A leucine sits on a helical face of the target, a greasy side chain in a neighborhood of acids, histidines and an arginine. What should a nanobody offer such a mixed surface? The target is an Hpt domain-containing protein from Bryocella elongata. Every structure and binding effect described here is inferred by computation, not observed in an experiment.

Target sequence: MTVPTETQDQLRIMMMAIWERNLPLMRERLDLLDRATLAVEEGSLAPELRSEAASTAHKLAGSLGMYGYAEGTDLARHLEHALAGPDDINAVEMHDLTKALRETLGL

Starting nanobody: EVQLVESGGGLVQAGGSLGLSCSASGLIFSLGLNGWYRQAPGKQREFVARIMRSGKTNYADTVKGRFTISRDNAKNTVYLQMNSLKPEDTAVYYCSSTNSEEGPYWGQGTLVTVSS

A model of the two together, with the target as the first chain:
């Protein structure tokens, strides 16, 4: 069933408003990923922070997909799997992915 | 079975150029995030370039203006054109692929050696 153009515009406007209301949460999530990245770079990533960062990346992937940020979803999924995988944390990869996420989102 | 295979590595003089390619089976590059990373002896792997499903690209600051990532969707192949090569670019280069359902997958790597 094809949605009329006017209804599609109204849905788009509503989704943009919901996105804007959720920007503080998205920034909090990115800030947590930055803290985890710094901890990896310093050789001090605690298991609890690693687990929280993986969960945060998972939530970002879900949220970004809902708002139509497919490229952000791809980046967040890559980061989630890097964090959730076995013992091989790559600090440069984390830094790069988190930076790319901020740039993709304009945050 | 997903397989990523890099090729095109070799020995090149500083200032020269080299083209790398990455072919995939078991996944479609255009449906995801594709990237090149490199690892020099004794160092951690570092980001070089990525191309997103939209075709948008990103580069590490150290390679901007010298390296170009591209993708041929018909051949399911990702490329890295490296120009103005420096000894500091010596590394094993890896391609990667991630999408919303699978990955990241990594190739086995191809060695690039840049001599002075």
């Amino acid at each position: 069933m094809t949605v009329p153009t006017e209804t599609q515009d109204q849905l788009r406007i509503m989704m943009m408003a919901i996105w804007e209301r959720n920007l503080p949460l998205m920034r909090e999530r990115l800030d947590l990923l930055d803290r985890a990245t710094l901890a990896v770079e310093e050789g001090s990533l605690a298991p609890e922070l690693r687990s929280e960062a993986a969960s945060t990346a998972h939530k970002l992937a879900g949220s970004l997909g809902m708002y139509g940020y497919a490229e952000g979803t791809d980046l967040a999924r890559h980061l989630e799997h890097a964090l959730a995988g076995p013992d091989d944390i790559n600090a440069v990869e984390m830094h790069d992915l988190t930076k790319a996420l901020r740039e993709t989102l304009g945050l | 079975e997903v397989q990523l295979v890099e090729s095109g590595g070799g020995l090149v003089q500083a200032g020269g150029s080299l083209g790398l390619s990455c072919s995939a089976s078991g996944l479609i590059f255009s449906l995801g995030l594709n990237g090149w990373y490199r690892q020099a002896p004794g160092k951690q792997r570092e980001f070089v370039a990525r191309i997103m499903r939209s075709g948008k690209t990103n580069y590490a600051d150290t390679v901007k203006g010298r390296f170009t990532i591209s993708r041929d969707n018909a051949k399911n192949t990702v490329y890295l054109q490296m120009n103005s090569l420096k000894p500091e670019d010596t590394a094993v280069y890896y391609c990667s692929s991630t999408n919303s359902e699978e990955g990241p997958y990594w190739g086995q790597g191809t060695l690039v050696t840049v001599s002075s």

Residues are numbered sequentially along each chain, not by an antibody scheme. The leucine is target Leu75, and the binder's CDR1 loop lies against it. CDR2 meets target Glu71 and Asp74, CDR3 runs along Arg77, His78 and His81, and the framework rests on Glu93 and Asp96. Each design is compared with the template, the best design so far, which at first is the starting nanobody.

## Design 1: Met52Thr/Gly103Arg

Binder Met52 in CDR2 rests against target Glu71, while Gly103 in CDR3 only grazes target His81. What happens with threonine and arginine in their places?

Prediction: A loss, with no reliable pose for the complex. Threonine may be too short to replace methionine, or arginine may crowd its loop, but the effects cannot be separated.

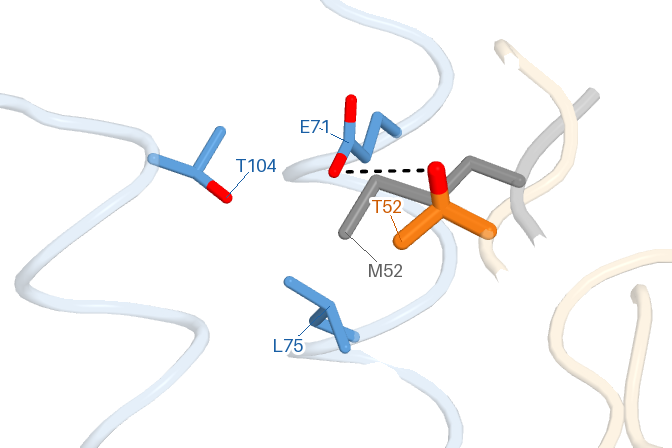
Met52Thr near target Glu71, Leu75 and Thr104, with the old side chain gray, the new one orange and target residues blue. Only one of the repeated predictions is pictured each time, with dashes for its possible hydrogen bonds; the discussion ignores those that don't recur across predictions.

## Design 2: Ser54Pro

Binder Ser54 in CDR2 hydrogen-bonds to target Glu71 through both backbone and side chain. How does a rigid proline fare here?

Prediction: Binding shows a predicted loss, and the nanobody's placement becomes uncertain. Proline has neither a hydroxyl nor a backbone NH, so it probably leaves the carboxylate without a donor at this position.

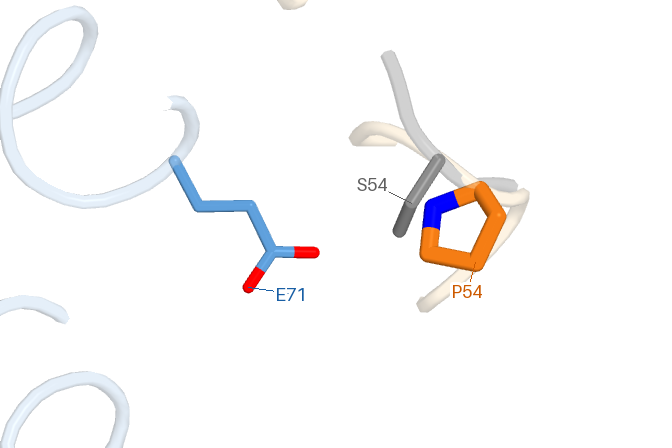
Ser54Pro beside target Glu71.

## Design 3: Glu101Leu/Gly103Ala

In the binder's CDR3, Glu101 makes a backbone hydrogen bond to target Arg77, and Gly103 brushes target His81. What if both become more hydrophobic?

Prediction: The pair brings a predicted loss and no dependable pose. Removing a negative charge near the target's arginine may hurt, as may giving up glycine's flexibility.

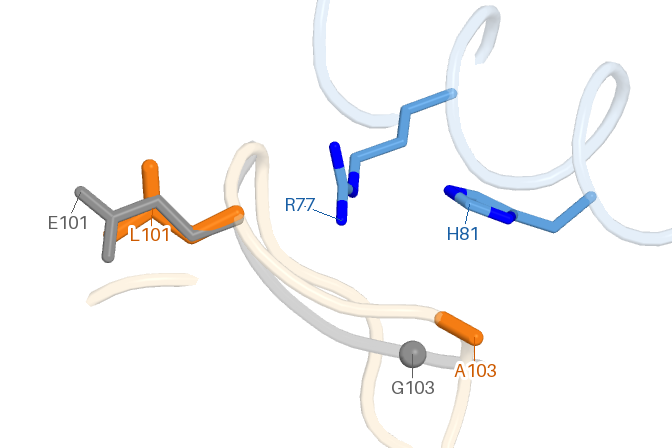
Glu101Leu/Gly103Ala laid onto the template's pose, with target Arg77 and His81.

## Design 4: Arg53Val/Asn99Ile

Binder Arg53 in CDR2 touches target Ala70 and forms a salt bridge with Asp74. Binder Asn99 in CDR3 has a backbone hydrogen bond to target Arg77. How do branched hydrocarbons compare?

Prediction: This is a predicted loss, and the binding mode is unresolved. Valine cannot form the salt bridge, which is a plausible cause, though the mutation is not tested alone.

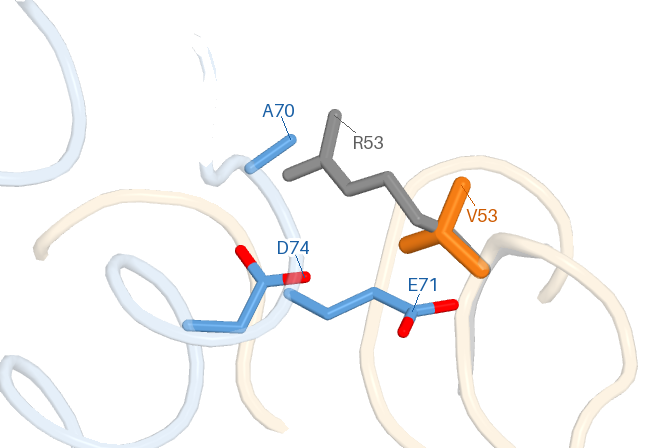
Arg53Val superimposed on the template's pose, with target Ala70, Glu71 and Asp74.

## Design 5: Ser54Thr/Ser100Tyr

Binder Ser54 hydrogen-bonds to target Glu71, and Ser100 in CDR3 has a backbone hydrogen bond to target Arg77. What comes of keeping both hydroxyls on larger side chains?

Prediction: A loss follows, without a trustworthy pose. Threonine's branch or tyrosine's ring may fit poorly where a serine sits close to the helix.

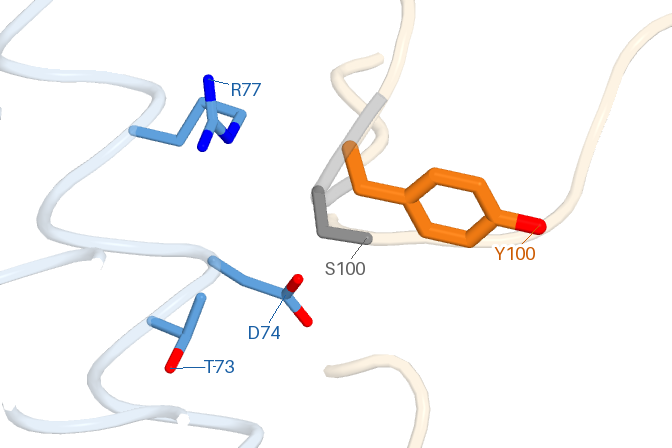
Ser100Tyr with target Thr73, Asp74 and Arg77.

## Design 6: Ser54Glu

Binder Ser54, the hydrogen-bond partner of target Glu71, now becomes longer and charged. Which way does binding move?

Prediction: It moves to a predicted loss, with no settled pose. The new carboxylate probably repels Glu71. Taken together, the mutations at this position suggest a preference for a small, neutral donor.

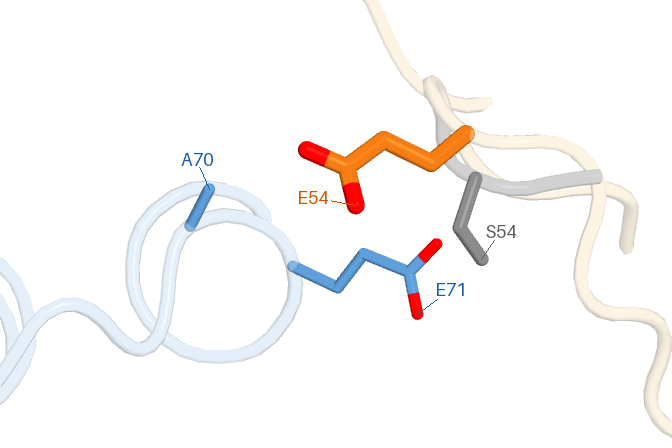
Ser54Glu next to target Ala70 and Glu71.

## Design 7: Met52Arg/Thr98Ser

Binder Met52 lies on target Glu71, while Thr98 in CDR3 both touches and hydrogen-bonds to target His78. What do a positive charge at the first site and one less methyl group at the second achieve?

Prediction: They produce a predicted loss and an uncertain complex. A nearby acid may not repay the cost of burying arginine, or the missing methyl may matter.

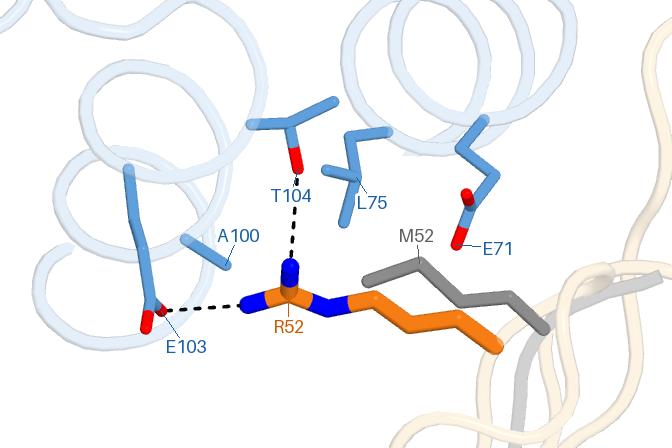
Met52Arg among target Glu71, Leu75, Ala100, Glu103 and Thr104.

## Design 8: Gly32Tyr/Ser100Asn

Binder Gly32 in CDR1 hardly reaches target Asp74, and Ser100 has its backbone bond to target Arg77. What is the effect of adding a ring and an amide?

Prediction: The effect is a predicted loss. With no credible pose, contacts cannot explain it, though tyrosine may need room that glycine does not.

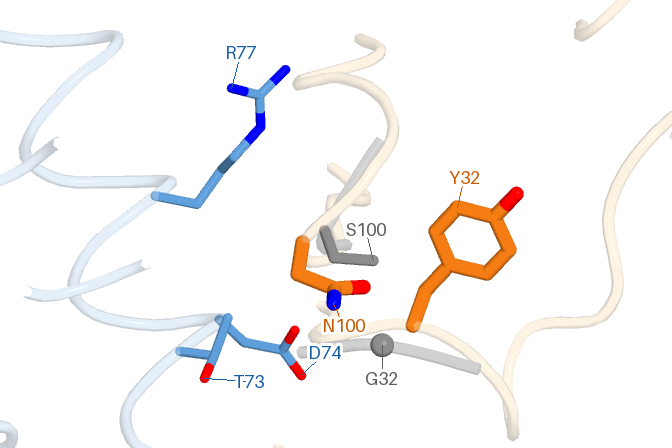
Gly32Tyr/Ser100Asn near target Thr73, Asp74 and Arg77.

## Design 9: Met52Phe

Binder Met52 leans on target Glu71 with a flexible, nonpolar chain. How does a flat aromatic ring compare?

Prediction: A gain, and Met52Phe enters the template. Phe52 keeps the Glu71 contact and extends to target Asp74 and Leu75. The ring probably covers the leucine and the acids' carbon stems better than methionine, a job for which threonine and arginine seem less suited.

Other binder residues adjust. Arg53 leaves target Ala70 to lie against Asp74, adding a backbone hydrogen bond there, and Lys56 meets target Glu71. Ser54 and Asn99 lose their backbone bonds to target Glu71 and Arg77, respectively.

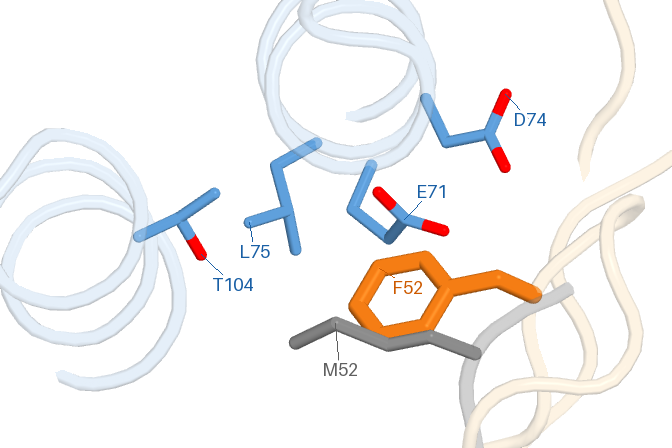
Met52Phe with target Glu71, Asp74, Leu75 and Thr104.

## Design 10: Leu33Ser

Binder Leu33 in CDR1 nestles among target Asp74, Leu75 and His78. Given those partly polar surroundings, what does a small hydroxyl side chain do?

Prediction: It causes a large predicted loss, and no pose can be trusted. Serine likely leaves a gap against the target's leucine that hydrogen bonding cannot make up for.

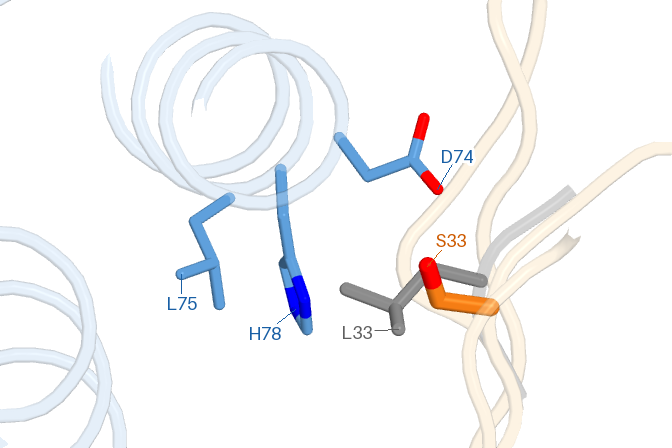
Leu33Ser facing target Asp74, Leu75 and His78.

## Design 11: Leu33Gly

What if binder Leu33, in contact with target Asp74, Leu75 and His78, trades its side chain for backbone freedom?

Prediction: Again the predicted loss is large and the placement uncertain. Serine and glycine both remove nonpolar bulk, which points to lost packing as the shared cause.

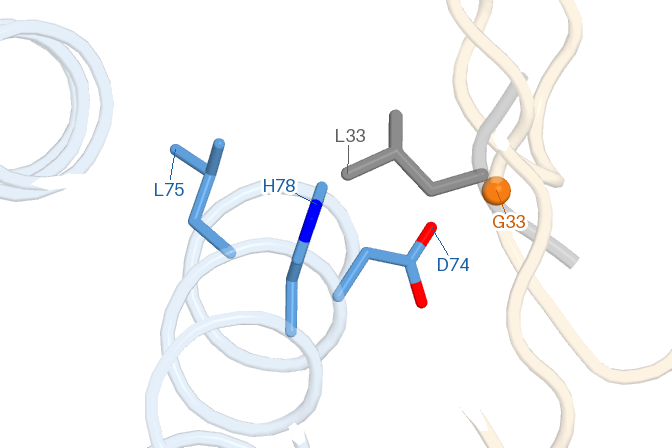
Leu33Gly opposite target Asp74, Leu75 and His78.

## Design 12: Thr98Gln/Glu101Tyr

In the current template, binder Thr98 rests on target His78, and Glu101 skims target His81. How do glutamine and tyrosine suit these histidines?

Prediction: The result is a predicted loss. Gln98 keeps the His78 contact and hydrogen-bonds to His81, which Tyr101 only grazes. Binder Ser100 gains a hydrogen bond to target Arg77, but binder Arg53 also comes close to that like charge. The contacts give no clear explanation, and they show that added hydrogen bonds need not improve a design.

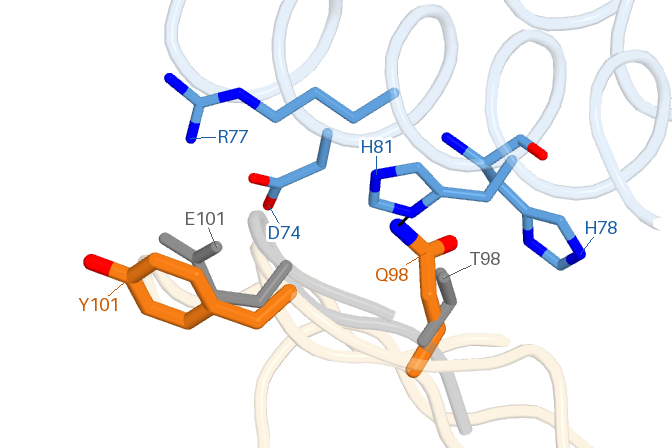
Thr98Gln/Glu101Tyr with target Asp74, Arg77, His78 and His81.

## Design 13: Arg50Pro

Binder Arg50 in CDR2 lies across target Leu75 and forms a salt bridge with Asp96. What follows when proline takes its place?

Prediction: A large loss, leaving no dependable model of the complex. Proline lacks arginine's reach and charge, and it may also distort the strand leading into the loop.

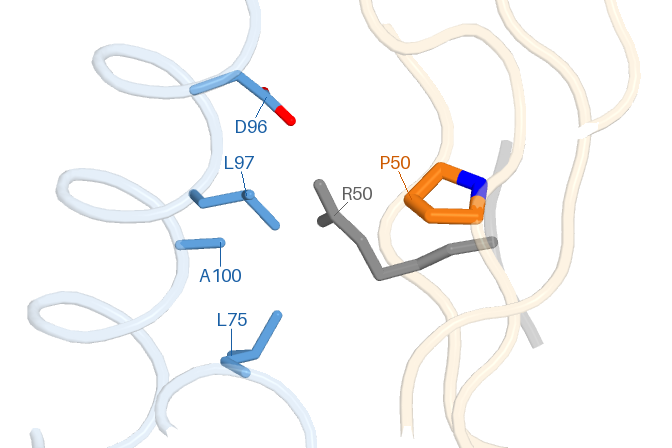
Arg50Pro overlaid on the template's pose, with target Leu75, Asp96, Leu97 and Ala100.

## Design 14: Thr98Leu/Ser100Thr

Binder Thr98 contacts target His78, while Ser100 lightly touches target Arg77 and His81. How does CDR3 respond to extra carbon at both positions?

Prediction: Binding suffers a large predicted loss, with no clear pose. The loop may change shape, but neither mutation can be singled out.

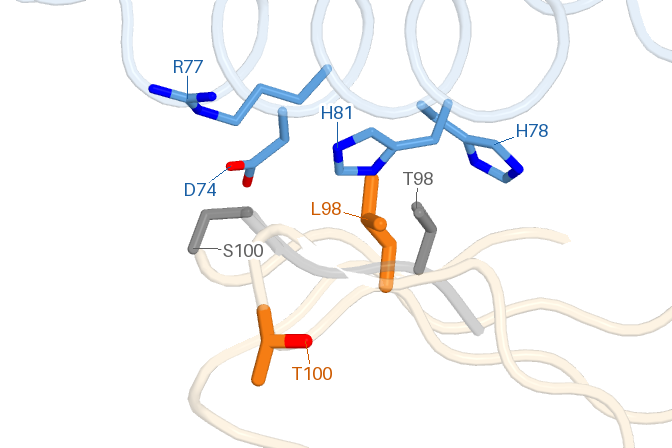
Thr98Leu/Ser100Thr alongside target Asp74, Arg77, His78 and His81.

## Design 15: Asn99Ile/Pro104Leu

Binder Asn99 now makes a backbone hydrogen bond to target His81, and Pro104, also in CDR3, sits against target His78, His81 and Ala82. What do isoleucine and leucine bring?

Prediction: They bring a large predicted gain, and both join Met52Phe in the template. Ile99 has no steady target contact, while Leu104 lies on His78 and Ala82. These contacts alone do not explain the gain. Leucine may fit that patch more snugly, or the pair may favor a better loop shape, but neither mutation is isolated. Since Asn99Ile also appears in design 4, suspicion there leans further toward Arg53Val.

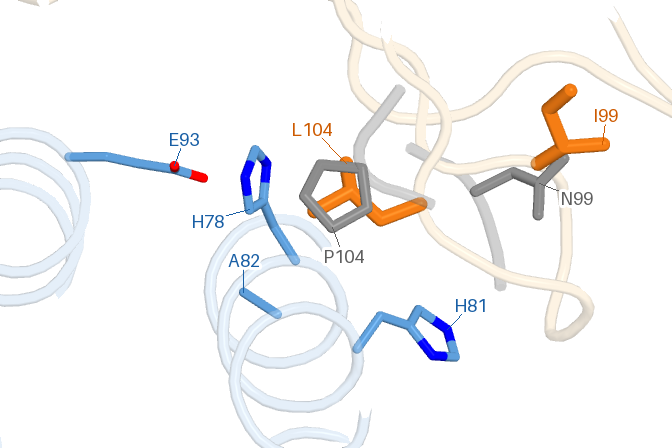
Asn99Ile/Pro104Leu with target His78, His81, Ala82 and Glu93.

## Design 16: Leu33Phe/Thr98Leu

Binder Leu33 still meets target Asp74, Leu75 and His78, whereas Thr98 now only brushes target Arg77, His78 and His81. What happens when both grow?

Prediction: Essentially no change, so the template stays. Phe33 touches the same residues as leucine does, and Leu98 settles against Arg77 and His81. Both mutations could be neutral, or their effects could cancel.

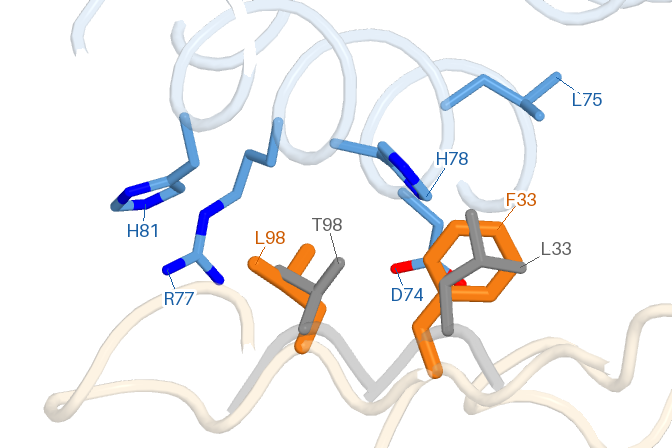
Leu33Phe/Thr98Leu against target Asp74, Leu75, Arg77, His78 and His81.

## Design 17: Leu33Phe

What does phenylalanine do on its own in place of binder Leu33, against target Asp74, Leu75 and His78?

Prediction: Alone, it gives a predicted loss. Phe33 keeps the same partners, and binder Arg45 gains a backbone hydrogen bond to target Asn90, so the contacts reveal no cause. The ring may simply fit less well. By inference, Thr98Leu offsets this cost in design 16, and its different showing in design 14 may reflect Ser100Thr or the earlier loop.

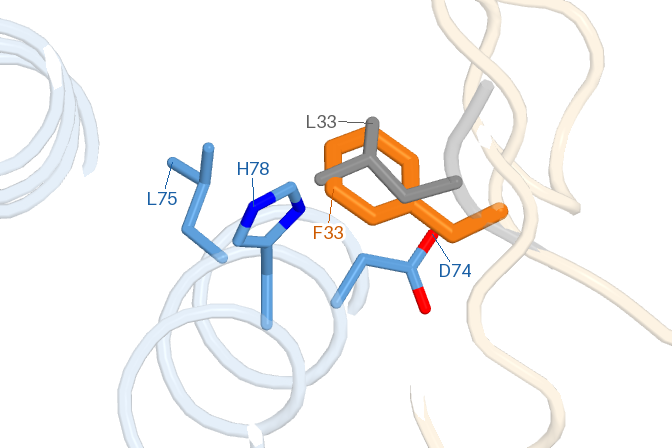
Leu33Phe beside target Asp74, Leu75 and His78.

## What does this target want?

The best design overall is design 15, which carries Met52Phe/Asn99Ile/Pro104Leu. It shows a large predicted gain over the start and has a confidently modelled interface.

Final sequence: EVQLVESGGGLVQAGGSLGLSCSASGLIFSLGLNGWYRQAPGKQREFVARIFRSGKTNYADTVKGRFTISRDNAKNTVYLQMNSLKPEDTAVYYCSSTISEEGLYWGQGTLVTVSS

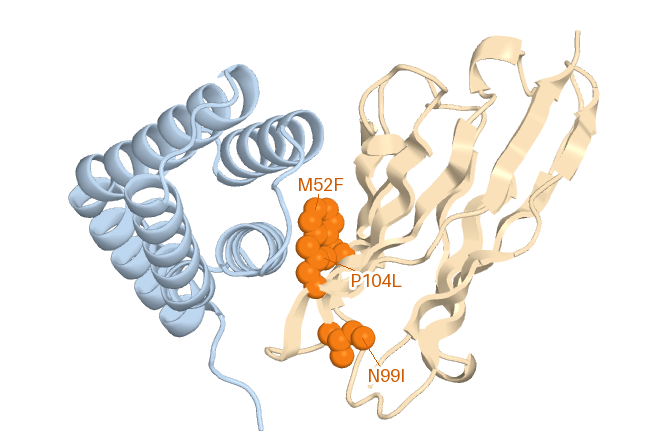
The whole final complex, with the target pale blue, the binder pale orange and the Met52Phe/Asn99Ile/Pro104Leu side chains as orange spheres.

The predictions favor well-fitted nonpolar cover around target Leu75, with leucine at binder position 33 and an aromatic ring at 52. Around that center, they favor partners for the target's acids: binder Arg50 for Asp96, Arg53 for Asp74 and the small donor Ser54 for Glu71. In CDR3 they favor Ile99 together with Leu104, the latter lying on target His78 and Ala82. The binder's framework, never varied here, completes the surface, with Tyr37 and Trp106 on target Glu93, Phe47 on Asp96 and Gln44 on Val92.

The predictions argue against shrinking binder Leu33 or swapping it alone for phenylalanine, against proline at 50 or 54, and against an acid facing target Glu71. They favor keeping the salt bridges intact while matching the size and shape of each hydrophobic side chain to the patch it covers.